Designing an antibody against an acyl carrier protein

The target is an acyl carrier protein from Thiocapsa, or possibly one domain of it. The binder is an antibody Fv with a heavy chain (HC) and a light chain (LC), and numbering runs sequentially along each chain.

Target sequence: MIKAVNIDTLSACIKELFPDAADVIIGSETLLDDIPGWDSMSAVNLQTYLATAFGVTTPEEMLSSETSVGEIIEQIRNG

Starting design: VH: EVQLVQSGAEVKKPGESLKISCKGSGYDFTEGRIGWVRQMPGKGLEWMGFINPYNSKINYAPSFQGQVTISADKSISTAYLQWSSLKASDTAMYYCARGNPFGRAGVLASWGQGTLVTVSS VL: DIQMTQSPSSLSASVGDRVTITCRASQSISKFLAWYQQKPGKAPKLLIYAASTLQSGVPSRFSGSGSGTDFTLTISSLQPEDFATYYCQQVFERPLTFGQGTKVEIK

A model of the two together, with the target as the first chain:
């Protein structure tokens, strides 16, 4: 089932994939590097999870330590 | 319109402390990182680090880690760059700049006018 | 750290000339490159981000291209107000490094 993408649904997906982030306040400015448990292997896992949850493919190189949650939302909404 | 207004030029001696400011207006200060960029006399631009004013998370360039302190007070829409003990090599122009809150972090869309810091005996 | 190397370091050109500045990254940065213009005594101004996206209010004579390691800023017809120093910056990973700059001077 494909979810609508917004800060709340993306935050929920991130917290599901990164349980240590349960208490992190996630906003559009939050970088992936700010998420507890993020590392270089996480990009593939996140890419897969975003495809399952939102029905889109994000390029793996888009998902780096410097990628913001807001950038991910815009990428998914555009395509 | 987004505006970043920096504190005025400073003339200091080695060993003195200094805190310079960057006040944002015309936007929600918690939306968009504030980055600091150094430009030594006659040299290029160097990224020093940025702060997320929403959650106060700071990221320093490795060469500036432990050399300066970046901070913000969102209640007065102001970011700061601070030295505990200035060196002559800290003589430079210092810019603050705001990133786009919905784009790639580190892209600096709006810039302050700069603060010239001169450190000499 | 990702090094950004600009070519040329300086150039002389006349009003109306087509000017091309290149920027090379020491490793792939995808499209995550920005271009800035700085005039003497002034703050830098963002021209282009995401390699080719023109910032709002920037004249259309400026264009950017490239991805991976090789990037180009082009000014199609140089104007008097375009004499400045130009910097590229990678925004792929920290530290967010700048190129050394390219000074565009009046011939």
């Amino acid at each position: 089932m494909i979810k609508a993408v917004n800060i709340d649904t993306l935050s929920a997906c991130i917290k599901e994939l990164f349980p240590d982030a349960a208490d992190v306040i996630i906003g559009s400015e939050t970088l992936l590097d700010d998420i507890p448990g993020w590392d270089s292997m996480s990009a593939v896992n996140l890419q897969t999870y975003l495809a399952t949850a939102f029905g889109v493919t994000t390029p793996e190189e888009m998902l780096s330590s410097e990628t913001s949650v807001g950038e991910i939302i815009e990428q998914i909404r555009n395509g | 319109e987004v505006q970043l207004v920096q504190s005025g030029a400073e003339v200091k001696k080695p060993g003195e402390s200094l805190k310079i400011s960057c006040k944002g207006s015309g936007y929600d200060f918690t939306e968009g990182r504030i980055g600091w960029v150094r430009q030594m006399p006659g040299k290029g631009l160097e990224w020093m680090g940025f702060i997320n004013p929403y959650n106060s998370k700071i990221n320093y360039a490795p060469s500036f880690q432990g050399q300066v302190t970046i901070s913000a007070d969102k209640s007065i829409s102001t970011a700061y760059l601070q030295w505990s003990s200035l060196k002559a090599s800290d003589t430079a122009m210092y810019y603050c700049a705001r990133g786009n809150p919905f784009g790639r972090a580190g892209v600096l869309a709006s810039w302050g006018q700069g603060t010239l810091v001169t450190v000499s005996s | 750290d990702i090094q950004m190397t600009q070519s040329p370091s300086s150039l002389s050109a006349s009003v109306g000339d087509r000017v091309t500045i290149t920027c090379r990254a020491s490793q792939s940065i995808s499209k995550f490159l920005a271009w800035y213009q700085q005039k003497p005594g002034k703050a830098p101004k963002l021209l282009i981000y995401a390699a080719s996206t023109l910032q709002s209010g920037v004249p259309s004579r400026f264009s950017g291209s490239g991805s991976g390691t090789d990037f180009t800023l082009t000014i199609s017809s140089l104007q008097p107000e375009d004499f400045a120093t130009y910097y590229c910056q990678q925004v792929f990973e920290r530290p967010l490094t700048f190129g050394q700059g390219t000074k565009v001077e009046i011939k």

The site includes the target's helical residues D33, D34, E61, M62, G70, E71, I73 and E74, and its loop residues G27 to L31 and S64 to S68. All structures and binding effects here are computed predictions, not experimental measurements. Each design is compared with the baseline, the best design so far. We begin from the starting design, which the modelling cannot place reliably on the target.

1. Take HC R104F, in CDR-H3: does binding to the target drop? Prediction: yes, it drops. A positive, hydrogen-bonding side chain gives way to an aromatic ring, which may suit an acidic surface less well. Neither version has a dependable pose, so no particular contact can be blamed.

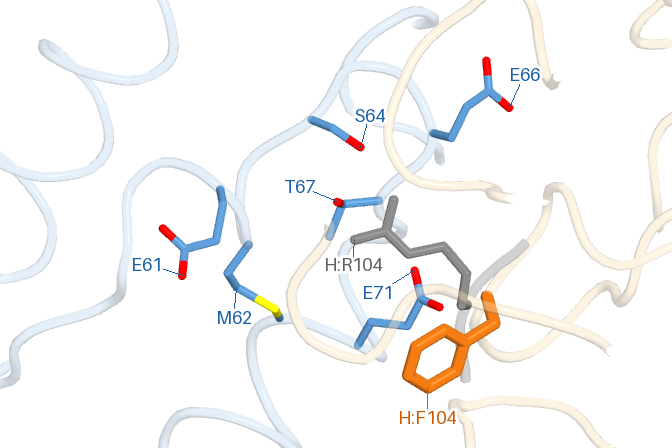
HC R104F near target M62, E66, T67 and E71, with the old side chain gray, the new one orange and target residues blue. Each close-up shows one of several predicted models, with close polar atoms joined by dashes; the text counts only contacts that most of the models share.

2. Does LC S30L, in CDR-L1, make the binder stick better? Prediction: no, it makes binding worse. Leucine adds hydrophobic bulk and removes a hydroxyl that could form hydrogen bonds. That loss is only a possible cause, since the binder's placement is uncertain before and after.

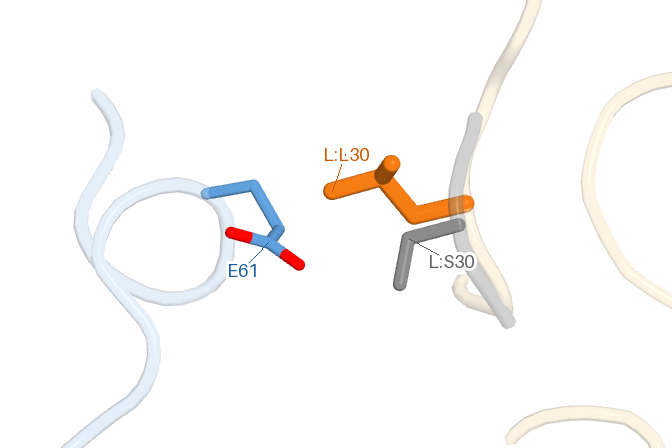
LC S30L beside target E61.

3. Would LC R94E, in CDR-L3, outcompete the baseline for the target? Prediction: no, it would plausibly lose. The substitution turns a positive charge negative, and an acidic target might well repel it. There is still no reliable pose to check this against.

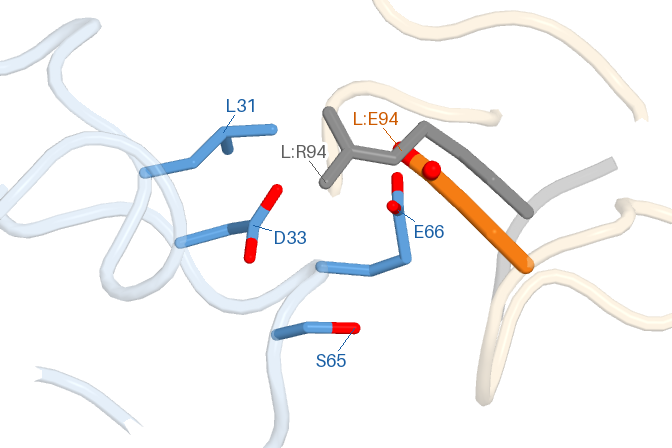
LC R94E with target L31, D33, S65 and E66.

4. Does LC F32K, in CDR-L1, favour or disfavour binding? Prediction: it disfavours binding. Neither version settles on the target, so contacts offer no explanation. Trading a ring for lysine does suggest that adding positive charge is not enough in itself, even against so many carboxylates.

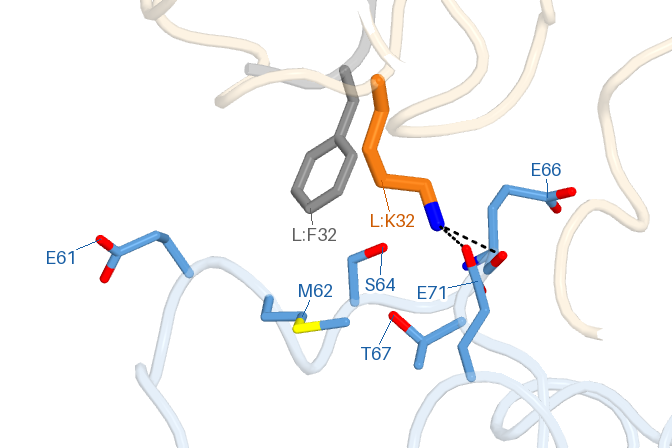
LC F32K with target E61, M62, E66 and E71.

5. Is the design with HC P101K and LC F92D better, worse or tied? Prediction: worse. CDR-H3 exchanges a rigid proline for a flexible lysine, while CDR-L3 exchanges a ring for an acid. The pose remains unresolved, and the two effects cannot be separated.

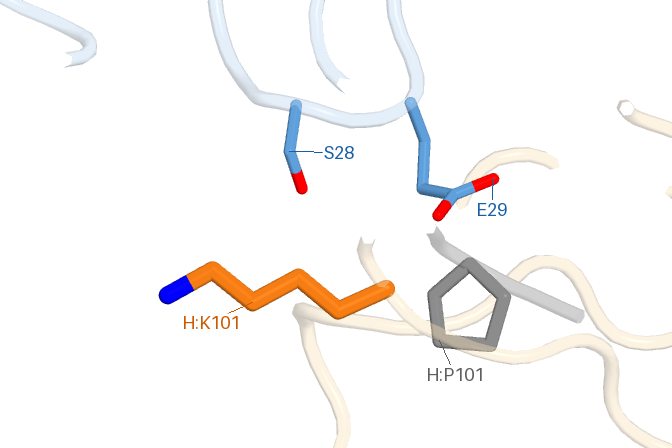
HC P101K near target S28 and E29.

6. Do HC G32L and HC N52H together compromise binding? Prediction: yes, binding is compromised. These substitutions enlarge side chains in CDR-H1 and CDR-H2 respectively. Crowding is conceivable, but without a trustworthy pose it is a guess. The starting design remains the baseline.

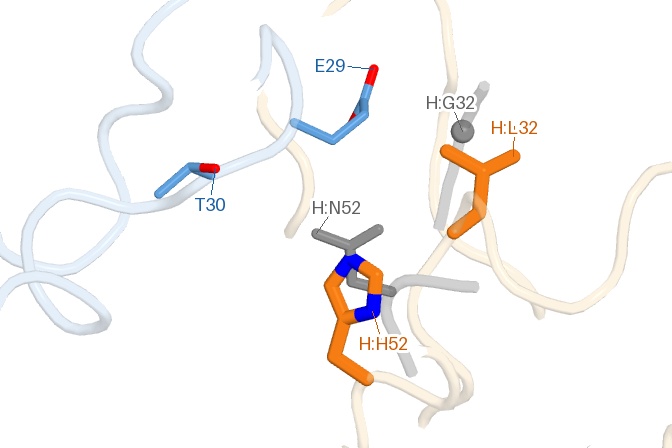
HC G32L and HC N52H with target E29 and T30.

7. Now take HC G103Q, in CDR-H3: does binding drop? Prediction: no, it climbs. The binder now takes up a credible pose, although the glutamine only grazes target S68 and E71. Such light contact hardly explains the gain. Replacing a flexible glycine may instead steady the loop in a useful shape. HC G103Q is carried into the new baseline.

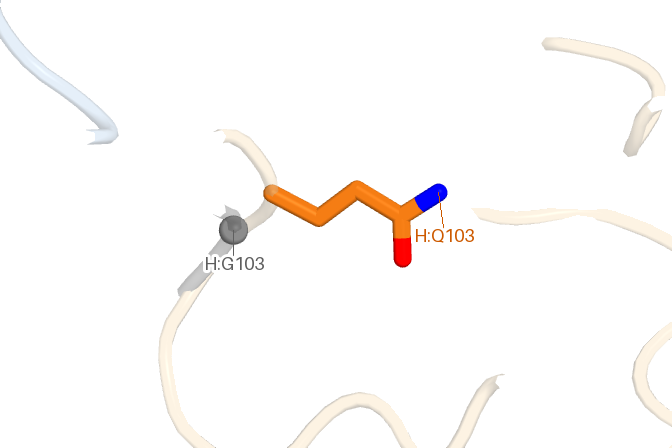
HC G103Q, with no target residue close enough to be drawn.

8. Would HC G99V, also in CDR-H3, help the binder hold the target? Prediction: no, it weakens binding. Glycine brushes target E29, whereas valine makes no lasting contact. HC P101 gains packing on target S28 and backbone hydrogen bonds to S68 and E71, but HC E31 loses its hydrogen bond to target S28, and LC E93 its packing on target E66. The branched side chain seems to shift the loop, and the extra bonds do not compensate.

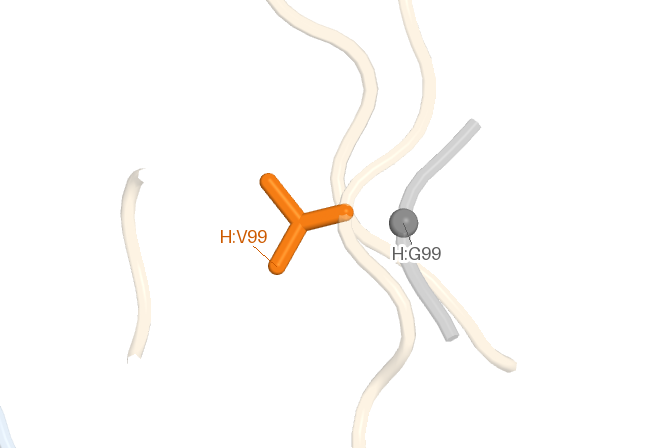
HC G99V, with no target residue near enough to appear.

9. Would a design with LC F32Y and LC F92L outcompete the baseline? Prediction: no, it would probably lose. Before and after, LC position 32 skims target E61, M62 and E71, and LC position 92 skims target E66. Elsewhere, hydrogen bonds form from the HC P101 backbone to target S68 and from HC R104 to target S64, while the HC E31 bond and LC E93 packing again disappear. These exchanges do not clearly account for the result or single out either substitution.

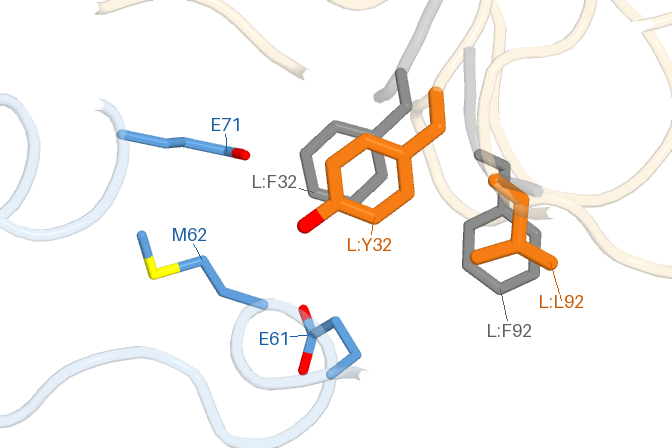
LC F32Y and LC F92L, with target E61, M62 and E71.

10. Does pairing LC F32K with LC R94K favour or disfavour binding? Prediction: it strongly disfavours binding. The binder no longer has a dependable pose. In the baseline, LC F32 lightly touches target E61, M62 and E71, while LC R94 forms salt bridges with target D33 and E66 and packs on E66. Lysine keeps the charge but may not span those acids as arginine's broad guanidinium group does. LC F32K is already unfavourable alone in design 4, so the blame cannot go to LC R94K by itself.

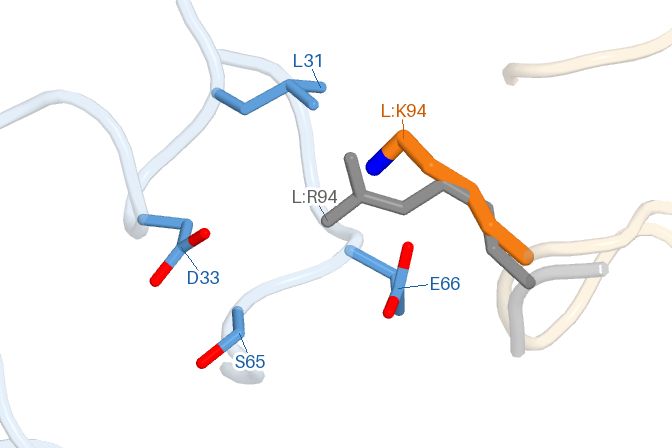
LC R94K laid onto the earlier design's pose, with target L31, D33, S65 and E66.

11. How would you tag HC G32Y with HC P101N: better, worse or tie? Prediction: worse. The glycine's backbone hydrogen bond to target E29 gives way to a glancing touch from tyrosine. At HC position 101, packing on target E29 is replaced by a hydrogen bond to S28. HC F50 gains packing on target L31 and HC R104 bonds to target S64, while HC E31 lets go of target S28. Both substituted positions loosen their hold on target E29, which may be the cost.

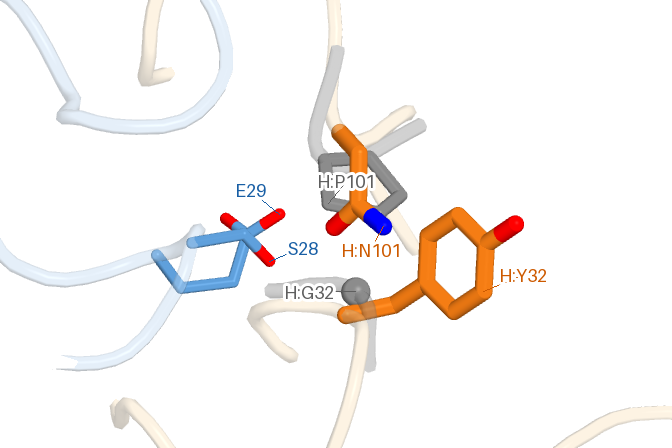
HC G32Y and HC P101N beside target S28 and E29.

12. Does HC Y54Q, in CDR-H2, compromise binding? Prediction: it doesn't; it strengthens it. Tyrosine packs on target I25. Glutamine instead hydrogen-bonds to target S28 and the backbone of E29, and packs on E29. A flexible amide that both donates and accepts hydrogen bonds appears to suit this polar loop better than a large ring. HC Y54Q joins HC G103Q in the baseline.

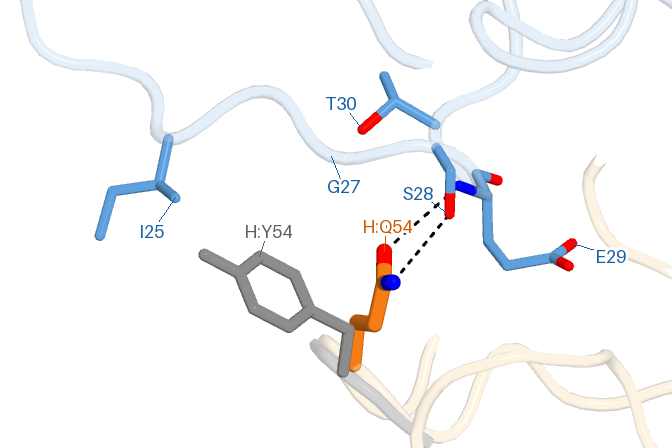
HC Y54Q with target I25, G27, S28, E29 and T30.

13. Consider HC N52R with HC R104K: does binding drop? Prediction: yes, it drops sharply. No reliable pose survives. In the baseline, HC N52 packs on target E29 and hydrogen-bonds to its backbone. HC R104 packs on target E66 and E71, hydrogen-bonds to T67 and forms a salt bridge with E71. Arginine may be too long for the first position, and lysine too limited in hydrogen bonding for the second. Either or both could be responsible.

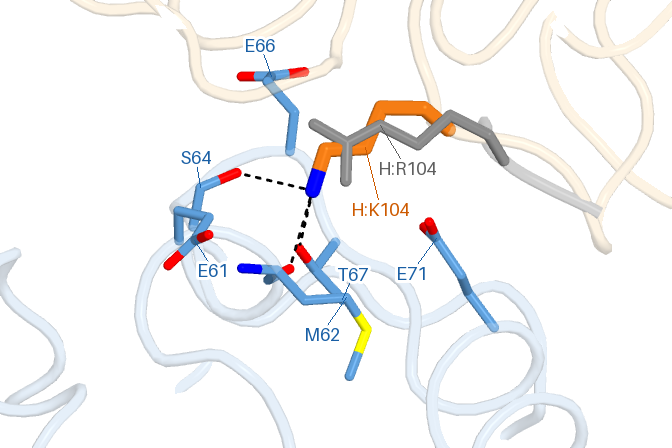
HC R104K with target M62, E66, T67 and E71.

14. Do HC N100K, in CDR-H3, and LC F32Y make the binder stick better? Prediction: yes, they improve binding. The asparagine grazes target E29, but the lysine has no steady partner. LC F32 packs on target M62, whereas tyrosine only brushes E61, M62 and E71. The gains lie elsewhere: HC F102 packs on target S28, and HC R104 bonds to the backbone of target M62. The HC E31 bond to target S28 goes, so it is evidently dispensable. A reseated CDR-H3 or the added positive charge may help, but neither substitution is tested alone. Both enter the baseline.

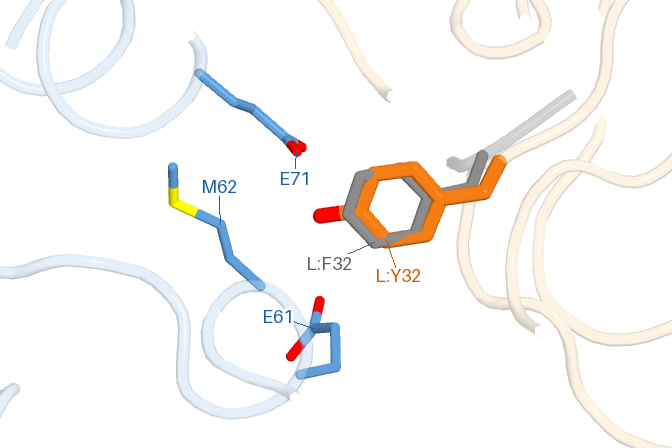
LC F32Y with target E61, M62 and E71.

15. Would LC Y32E outcompete the baseline? Prediction: no, it would lose by a wide margin. Tyrosine lies lightly against target E61, M62 and E71, while glutamate puts a negative charge close to E71. Repulsion is a likely contributor. Since lysine also fares poorly here, the position seems to prefer an uncharged ring to either charge.

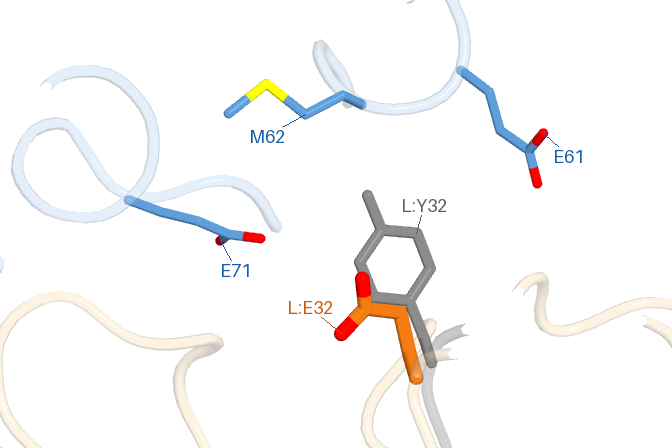
LC Y32E near target E61, M62 and E71.

16. Does HC F102M, in CDR-H3, favour or disfavour binding? Prediction: it does neither. Phenylalanine packs on target S28, G70 and I73. Methionine keeps G70 and I73 and exchanges S28 for E74. This patch appears to need hydrophobic bulk without insisting on a ring. The baseline keeps phenylalanine.

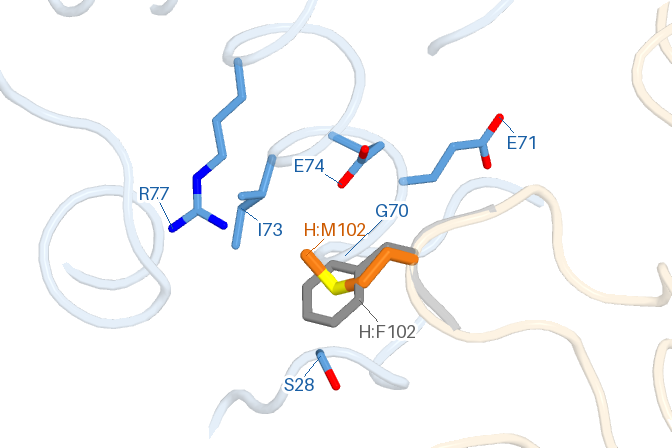
HC F102M with target S28, G70, I73 and E74.

17. Is HC P101L with HC A105S, both in CDR-H3, better, worse or tied? Prediction: worse. Leucine, like proline, only skims target E29. Alanine lightly touches target L31, E66 and E71, while serine adds a hydrogen bond to the E66 backbone. However, HC G32 loses its backbone bond to target E29, and target S28 loses both its bond with HC Q54 and its packing with HC F102. Proline may help position the loop, though it is never replaced on its own.

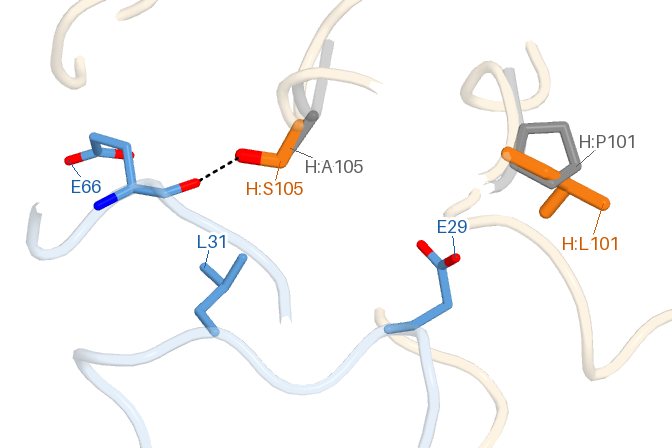
HC P101L and HC A105S with target E29, L31 and E66.

18. Does HC R33V, in CDR-H1, compromise binding? Prediction: yes, binding suffers. Arginine forms a salt bridge with target E29, hydrogen-bonds to its backbone and packs on target L31. Valine merely packs on E29. HC Q54 also loses its hydrogen bonds to target S28 and the E29 backbone, along with its packing on E29. The arginine thus seems to anchor the target loop for its neighbour as well. The baseline is unchanged.

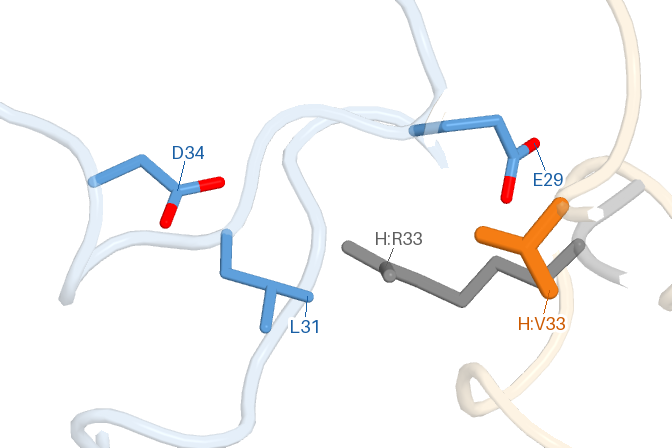
HC R33V with target E29, L31 and D34.

The best overall is design 14, carrying HC Y54Q, HC N100K, HC G103Q and LC F32Y. It is predicted to bind far better than the starting design, with moderate confidence in the modelled interface.

Final design: VH: EVQLVQSGAEVKKPGESLKISCKGSGYDFTEGRIGWVRQMPGKGLEWMGFINPQNSKINYAPSFQGQVTISADKSISTAYLQWSSLKASDTAMYYCARGKPFQRAGVLASWGQGTLVTVSS VL: DIQMTQSPSSLSASVGDRVTITCRASQSISKYLAWYQQKPGKAPKLLIYAASTLQSGVPSRFSGSGSGTDFTLTISSLQPEDFATYYCQQVFERPLTFGQGTKVEIK

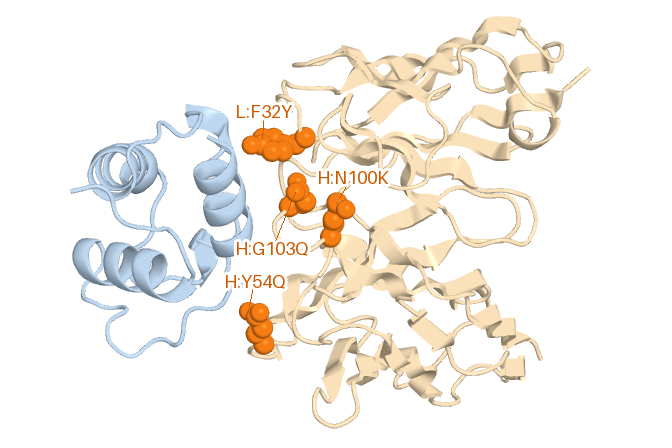
The final complex, with the target pale blue, the binder pale orange and side chains that differ from the start as orange spheres.

What does this target want from a binder? The predictions favour a polar grip on its loop around S28 and E29. HC R33 supplies the salt bridge, the amides of HC N52 and HC Q54 supply hydrogen bonds and packing, and HC G32 contributes through its backbone.

They also favour positive side chains placed directly against the target's acids: HC R104 at E71, LC R94 at D33 and E66, and HC K57 at D34. LC S30 offers a hydroxyl to target E61, and LC E93 packs on target E66. Over target G70 and I73, HC position 102 does equally well with phenylalanine or methionine. Glutamine is preferred to glycine at HC position 103, perhaps for loop shape, and an aromatic ring suits LC position 32.

The predictions argue against replacing the interface arginines, putting either charge at LC position 32, or exchanging LC S30 or HC G99 for a larger hydrophobic residue. Changes to HC G32, N52 and P101 also call for caution, although the evidence comes only from paired substitutions. A new hydrogen bond is not enough to improve predicted binding when existing contacts are lost along the way.